The binder covers a patch on ribosomal-protein-alanine N-acetyltransferase from Maritalea where the target's N-terminal strand runs beside a helix bearing two tryptophans. The binder is a 68-residue minibinder that lays one of its own strands along the target's.

Target sequence: MLKLATDRLYLRPPQMDDAAAIAAALSRYEVAKDMAHVPHPYSLEDAQAWLERQPQISPPYGQKFAIFTHEDQFCGMTGFTEREELPSLGYYMHPDFWGQGLMTEANWALIKWLFNGPGAPKITSGVFDYNIASLKVQQKLGFQTVGQSQVQSLAQNKEFAHIDTELTKDAFENAAPTLATLRKNT

Starting binder: MILRTLDYGKYRAYVVRKEPDSDEFFLAFVLKEDIESGSPPVLIEFDLSSPSEESIKEGLEEAKRYLR

Co-folded model of the target and the binder:
């Protein structure tokens, strides 16, 4: 089973035993409202149904990861959905783990694996324009704005402006060195 | 505990025992360029049933799907 590990996190494919932790995160309105396709309320049964639909072996452009601390605390999810033969990045984190750079660290590891392992011409993504925290995560990783659209938020039952983004390997590599600075003075 | 070190293209691969006296093993891959630059590595891991040559061969075959 594929796992990715960083200084603070490990990432592994989601499993049925993760259903309660997934529901605990996605049932929070402050999480669900920023995801296009997450309903509110969100139940344990919704998490179980989603997990049952996941293939036993995911293709790289459809690979999902549950995010954990090294103390086995569930933090959130990140991964790709394949759209038009390209990997499209989506992610969320439980509010207890916000403001610590953990979303950036998880996505950095995922993107580094994708570009150096299976490869891709680019990664696509997008963020509701009001989601400043996620825009900062994408900026740190080197994502570039390529357009804007109107997207339905299922939890809010309303359309919002959605900033469409893309990332090339070169843009990622030019942006990525900030996590290495911890070694400067040791 | 690292039991073996292998080359795998642009990666350095390690056969690792998870804990002292554990029966749990894995392959860990690190980009050689991260080792050379001193960048924090991302470890790419695959479970092994044992440290045997046959298990390592199976783990390398699994890794081939995800590494290039």
């Amino acid at each position: 089973m594929l796992k990715l590990a960083t200084d603070r996190l490990y990432l592994r494919p989601p499993q049925m035993d993760d259903a309660a932790a997934i529901a605990a995160a996605l049932s929070r309105y402050e999480v669900a409202k920023d995801m296009a396709h997450v309903p509110h309320p969100y139940s344990l049964e919704d998490a179980q149904a989603w997990l049952e639909r996941q293939p036993q072996i995911s293709p790289p452009y459809g690979q999902k990861f549950a995010i954990f601390t090294h103390e086995d605390q569930f933090c959130g999810m990140t991964g790709f959905t394949e759209r038009e033969e390209l990997p499209s990045l989506g992610y969320y984190m439980h509010p207890d783990f916000w403001g610590q750079g953990l979303m950036t660290e998880a996505n950095w590891a995922l993107i580094k694996w994708l570009f150096n392992g299976p490869g891709a011409p680019k990664i696509t993504s997008g963020v509701f324009d009001y989601n400043i925290a996620s825009l900062k995560v994408q900026q740190k990783l080197g994502f570039q704005t390529v357009g804007q659209s109107q997207v339905q938020s299922l939890a809010q039952n309303k359309e919002f402006a959605h900033i469409d983004t893309e990332l090339t390997k070169d843009a990622f590599e030019n942006a990525a060195p900030t996590l290495a600075t911890l070694r400067k003075n040791t | 505990m690292i039991l073996r070190t292998l080359d795998y293209g642009k990666y350095r691969a390690y056969v690792v025992r998870k804990e002292p006296d554990s029966d749990e093993f894995f392959l860990a891959f690190v980009l050689k360029e991260d080792i050379e630059s001193g960048s924090p590595p991302v470890l790419i891991e695959f479970d092994l049933s044992s440290p045997s040559e046959e298990s390592i061969k199976e783990g390398l075959e699994e890794a081939k799907r995800y590494l290039r």

Every structure and outcome here is computed, so statements about binding are predictions rather than measurements. Each trial edits the best design so far, called the parent, and is compared with it. Edited positions always belong to the binder.

## Trial 1: the fourth strand

What happens with L43→V + I44→R, neighbors on the binder's fourth strand?

Result: A large predicted loss. In the parent, L43 pairs backbone to backbone with target A5, while I44 rests against target L4 and W113. The variant has no reliable bound position. Burying a charged arginine against those nonpolar side chains is a plausible cause, though the edits are not separated.

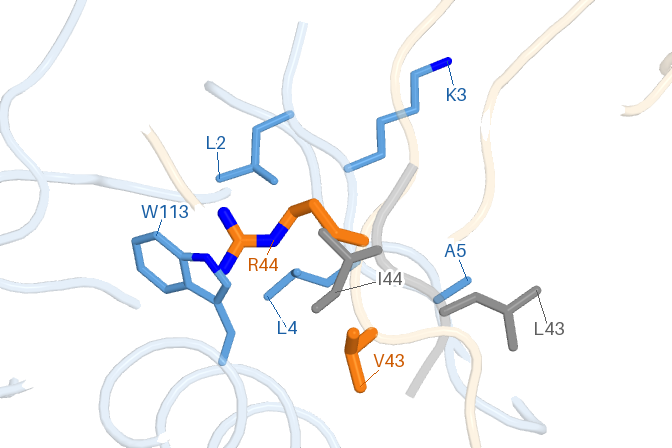
L43→V + I44→R, overlaid on the parent's pose near target L4, A5 and W113, with old side chains gray, new ones orange and target residues blue. Each close-up shows one of several predicted models, with close polar atoms joined by dashes; the discussion ignores those that don't recur across predictions.

## Trial 2: two loop positions

How does the design respond to D21→G + S37→T, both in loops?

Result: The prediction is essentially unchanged. Neither position touches the target consistently, before or after, which probably explains the indifference. A like-charge approach between binder E33 and target E173 disappears without evident benefit.

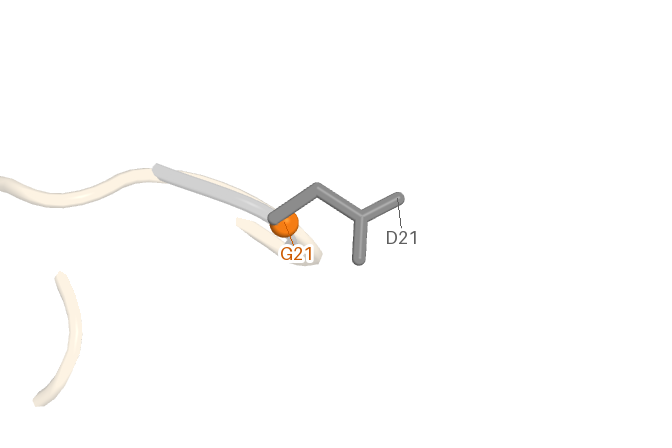
D21→G, with no target residue near enough to draw.

## Trial 3: a loop and its strand

What comes of V42→L + E45→I, one just before the fourth strand and one within it?

Result: This is a predicted gain. V42 lies against W108, A109 and K112 of the target helix, and the longer leucine also reaches W113. I45 keeps the backbone hydrogen bonding to target K3 and adds packing against that residue, whose side chain has a nonpolar stem. Either edit could be responsible. Both are carried forward in the new parent.

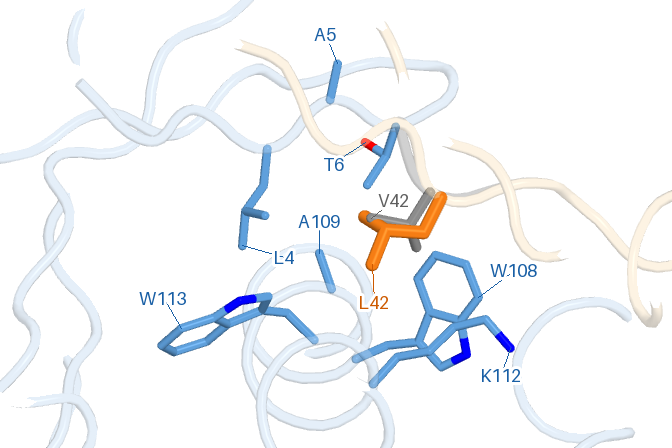
V42→L beside target W108, A109, K112 and W113.

## Trial 4: positions 28 and 42

What follows from A28→K + L42→F, in the third strand and the loop after it?

Result: The pair brings a predicted loss. Position 28 has no steady target contact in either form. F42 meets the same helix residues as leucine, while binder I45 stops packing against target K3. The rigid ring may fit less well, or the lysine may disturb the binder's own fold.

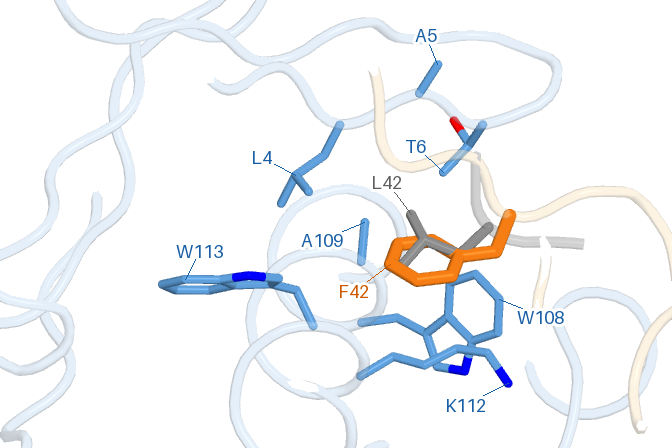
L42→F beside target W108, A109, K112 and W113.

## Trial 5: where the strand begins

How does L42→Y + L43→V fare at the entry to the fourth strand?

Result: The predicted loss is large. Y42 retains leucine's helix contacts and adds a hydrogen bond to the backbone of target W113, and V43 still pairs with target A5. These contacts do not explain the drop. Tyrosine may be too bulky, but L43→V also features in the first trial and cannot be cleared.

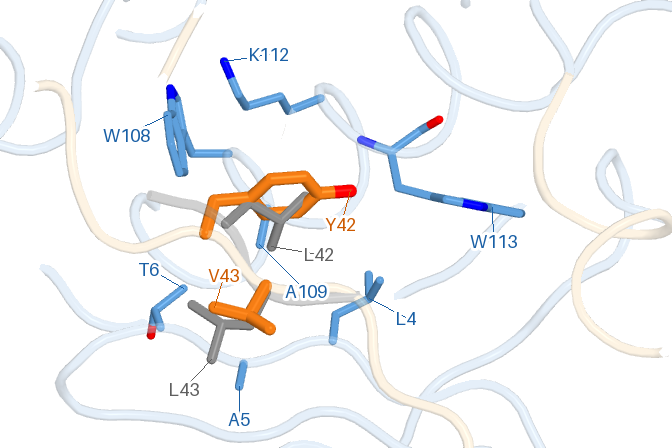
L42→Y + L43→V near target A5, W108, K112 and W113.

## Trial 6: tryptophan at 34

What does D34→W do in the loop following the third strand?

Result: It causes a large predicted loss. D34 forms a salt bridge with target K112, whereas tryptophan only leans against that lysine. Binder P40 also loses touch with target L179, and the E33 approach to target E173 goes. A bulky ring that unsettles the loop while leaving K112 without a charged partner could account for this.

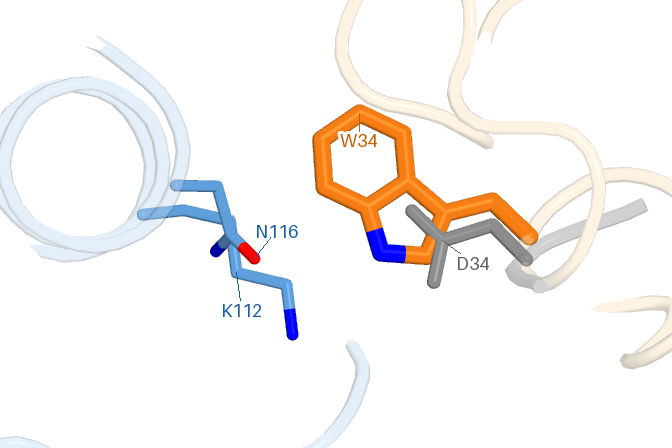
D34→W near target K112 and N116.

## Trial 7: lysine at 34

And what does D34→K do at the same loop position?

Result: There is no appreciable predicted change. K34 makes no steady target contact, but binder E33 takes over the salt bridge with target K112. Binder S39 also gains hydrogen bonds to the backbone of target L179 and A180. These substitutes may offset the lost bridge, so aspartate itself appears dispensable. The parent keeps D34.

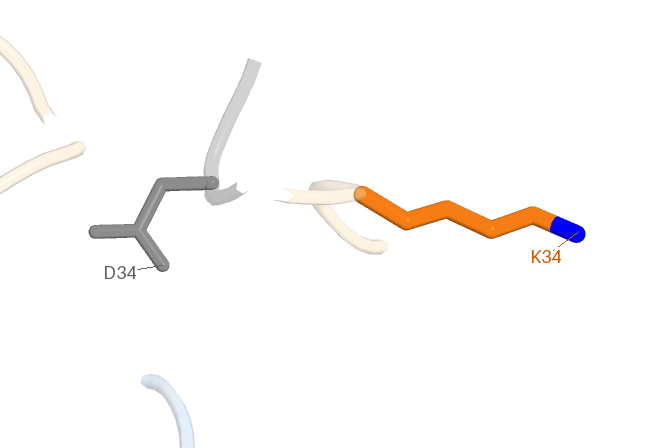
D34→K, with the parent overlaid on the new pose and no target residue near enough to draw.

## Trial 8: arginine at 42

How does the loop before the fourth strand respond to L42→R?

Result: With a large predicted loss. Leucine nestles among target W108, A109, K112 and W113, but with arginine the binder cannot be placed confidently. This lone edit suggests that a long, positive side chain suits neither the nonpolar surface nor the neighboring charge of K112.

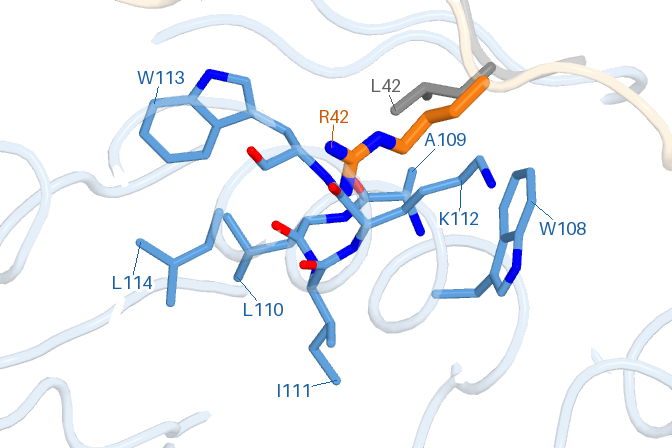
L42→R, overlaid on the parent's pose beside target W108, A109, K112 and W113.

## Trial 9: two strand leucines

What is the effect of L31→K + L43→M, on the third and fourth strands?

Result: Together they give a large predicted loss. K31 still touches target N116 and M43 still pairs with target A5. However, binder K10 loses its hydrogen bond to the N116 backbone, and the E33 approach to target E173 disappears. A lysine at 31, near target K112, might disrupt this edge of the interface, though methionine's share is unknown.

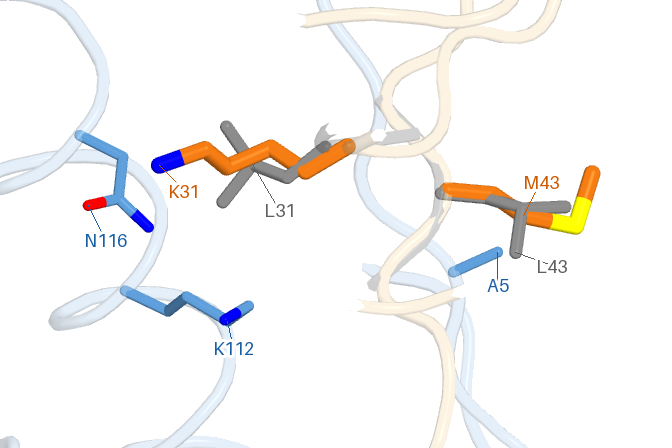
L31→K + L43→M near target A5, K112 and N116.

## Trial 10: leucine at 46

Where does F46→L, farther along the fourth strand, leave the design?

Result: About level with the parent in the prediction. Both side chains sit against target L2, so an aromatic ring seems unnecessary. The binder gives up D47's salt bridge with target K3, P40's contact with target L179 and E33's approach to target E173, at no apparent net cost.

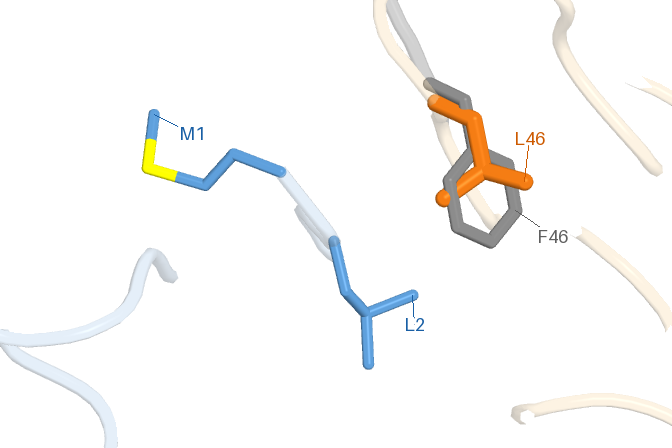
F46→L beside target M1 and L2.

## Trial 11: both ends of the strand

What if L42→V + F46→L are made together?

Result: Again, neither a predicted gain nor a loss. V42 keeps target W108, A109 and K112 but no longer reaches W113, and L46 stays on target L2. Binder Y66 stops packing on W113, and binder E62 loses its hydrogen bond to target M1. Since F46→L alone is neutral, valine seems about as acceptable as leucine at 42. That hints, without proof, that E45→I matters in the third trial.

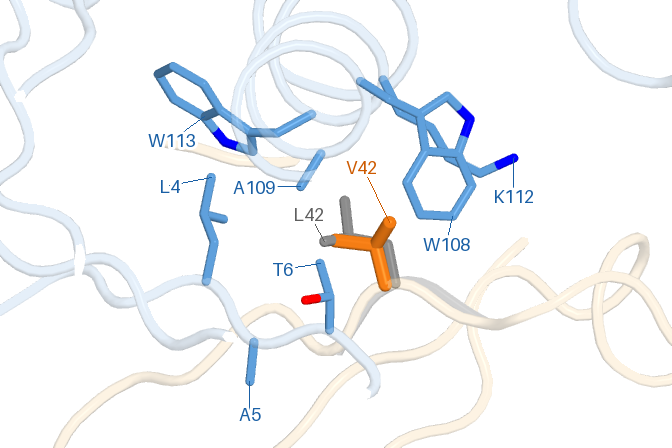
L42→V beside target W108, A109, K112 and W113.

## Trial 12: lysine at 43

What does L43→K bring to the start of the fourth strand?

Result: A predicted gain, and this variant becomes the parent. The backbone pairing with target A5 persists. Binder S39 now touches target T178 and hydrogen-bonds to the backbone of L179 and A180, while P40 leaves target L179 and E33 moves away from target E173.

Lysine may suit a partly exposed position and let the loop settle differently. Yet the same S39 hydrogen bonds appear with D34→K without a gain, so the contacts are an incomplete explanation.

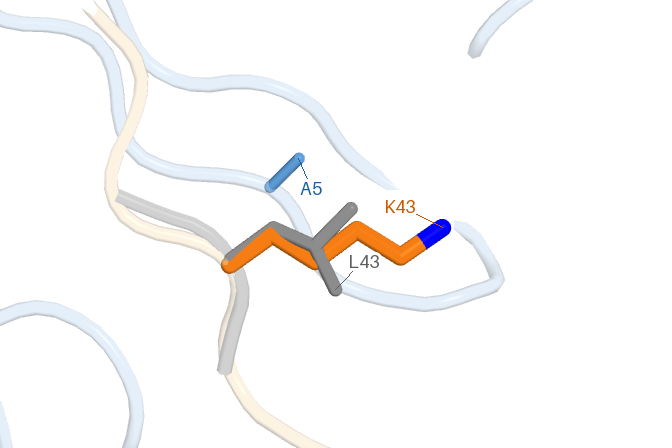
L43→K beside target A5.

## Trial 13: histidine at 31

How does L31→H play out on the third strand?

Result: The edit yields a predicted loss. Histidine touches target N116 as leucine does, but binder K10 loses its hydrogen bond to that residue's backbone, along with a like-charge approach to target K169. The same bond vanishes in the variant carrying K31, suggesting that leucine holds this region together better than polar replacements do.

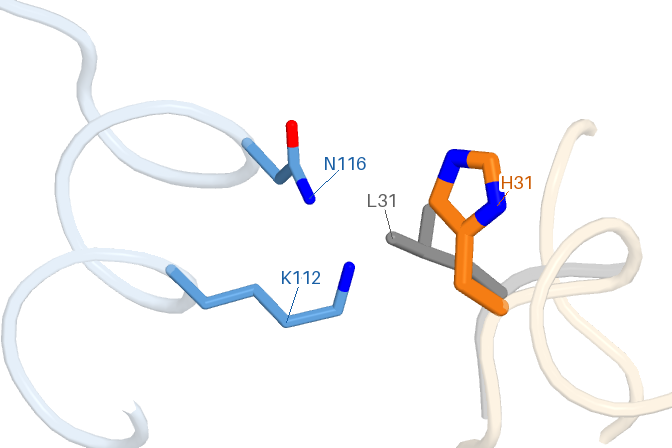
L31→H near target K112 and N116.

## Trial 14: methionine and arginine

What results from L42→M + K43→R, where the loop joins the fourth strand?

Result: The outcome is a predicted loss. M42 touches the same helix residues as leucine. R43 keeps the pairing with target A5, packs against it and adds a hydrogen bond to the backbone of target T6. The added contacts leave the loss unexplained, and neither edit can be singled out.

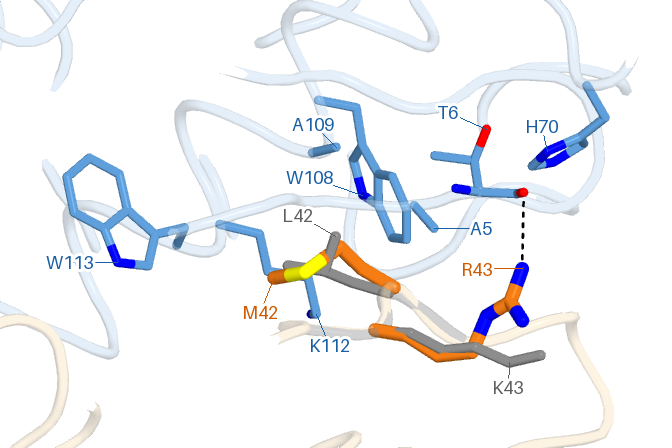
L42→M + K43→R near target A5, T6, W108, K112 and W113.

## Trial 15: the C-terminal residue

What difference does R68→A make at the binder's tail?

Result: Practically none is predicted. In the parent, R68 only grazes target G117 and P118, and alanine settles against G117. The long, charged side chain seems to contribute little at this margin.

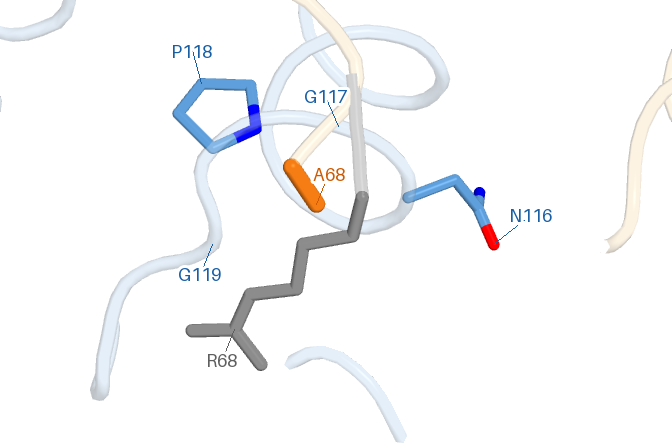
R68→A near target N116, G117 and P118.

## Trial 16: loop and tail

What is the outcome of D34→E + L67→Y, in a loop and near the C terminus?

Result: The design takes a predicted loss. E34 keeps the negative charge but touches target K112 without forming the salt bridge. L67 only brushes target W113 and G117, whereas Y67 rests on G117 and binder R68 now meets target P118. Meanwhile, binder Y66 loses its backbone hydrogen bond to W113. Either a poorly placed glutamate or a shifted tail could be responsible.

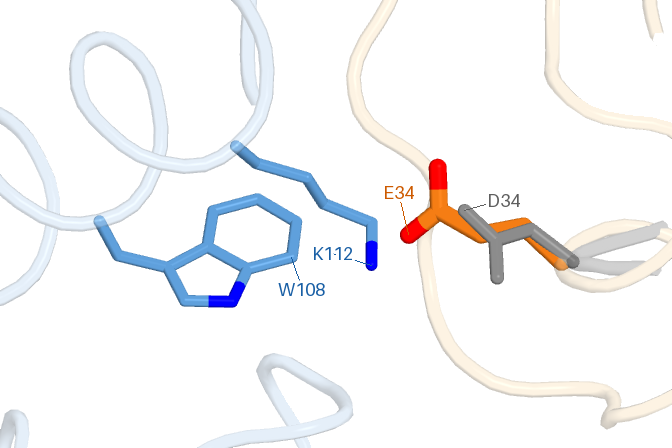
D34→E near target W108 and K112.

## What this target wants

The best design is the parent from trial 12, carrying V42→L + L43→K + E45→I. It shows a large predicted gain over the start, with a confidently modelled interface.

Final binder: MILRTLDYGKYRAYVVRKEPDSDEFFLAFVLKEDIESGSPPLKIIFDLSSPSEESIKEGLEEAKRYLR

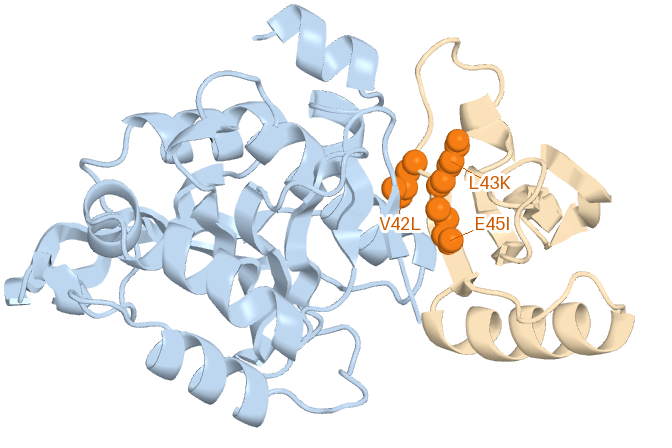
The final complex, with the target pale blue, the binder pale orange and side chains that differ from the start as orange spheres.

The predictions favor a binder strand paired with the target's N-terminal strand, with positions 43 and 45 hydrogen-bonding through their backbones to target A5 and K3. Lysine is preferred to leucine at 43, and isoleucine at 45 accompanies a gain.

Beside that strand, they favor nonpolar side chains: leucine or valine at 42 against the target helix, isoleucine at 44 against target L4 and W113, and phenylalanine or leucine at 46 against target L2. Binder Y66, never edited, also covers L2 and W113. At the edge, they favor leucine at 31 against target N116 and an acidic partner for target K112, supplied by binder D34 or E33.

The predictions argue against arginine at 42, tryptophan at 34 and histidine at 31. Arginine at 44, lysine at 31, aromatic rings or methionine at 42, and valine, methionine or arginine at 43 are suspect, but appear only alongside other edits. Extra contacts alone are no assurance of better predicted binding.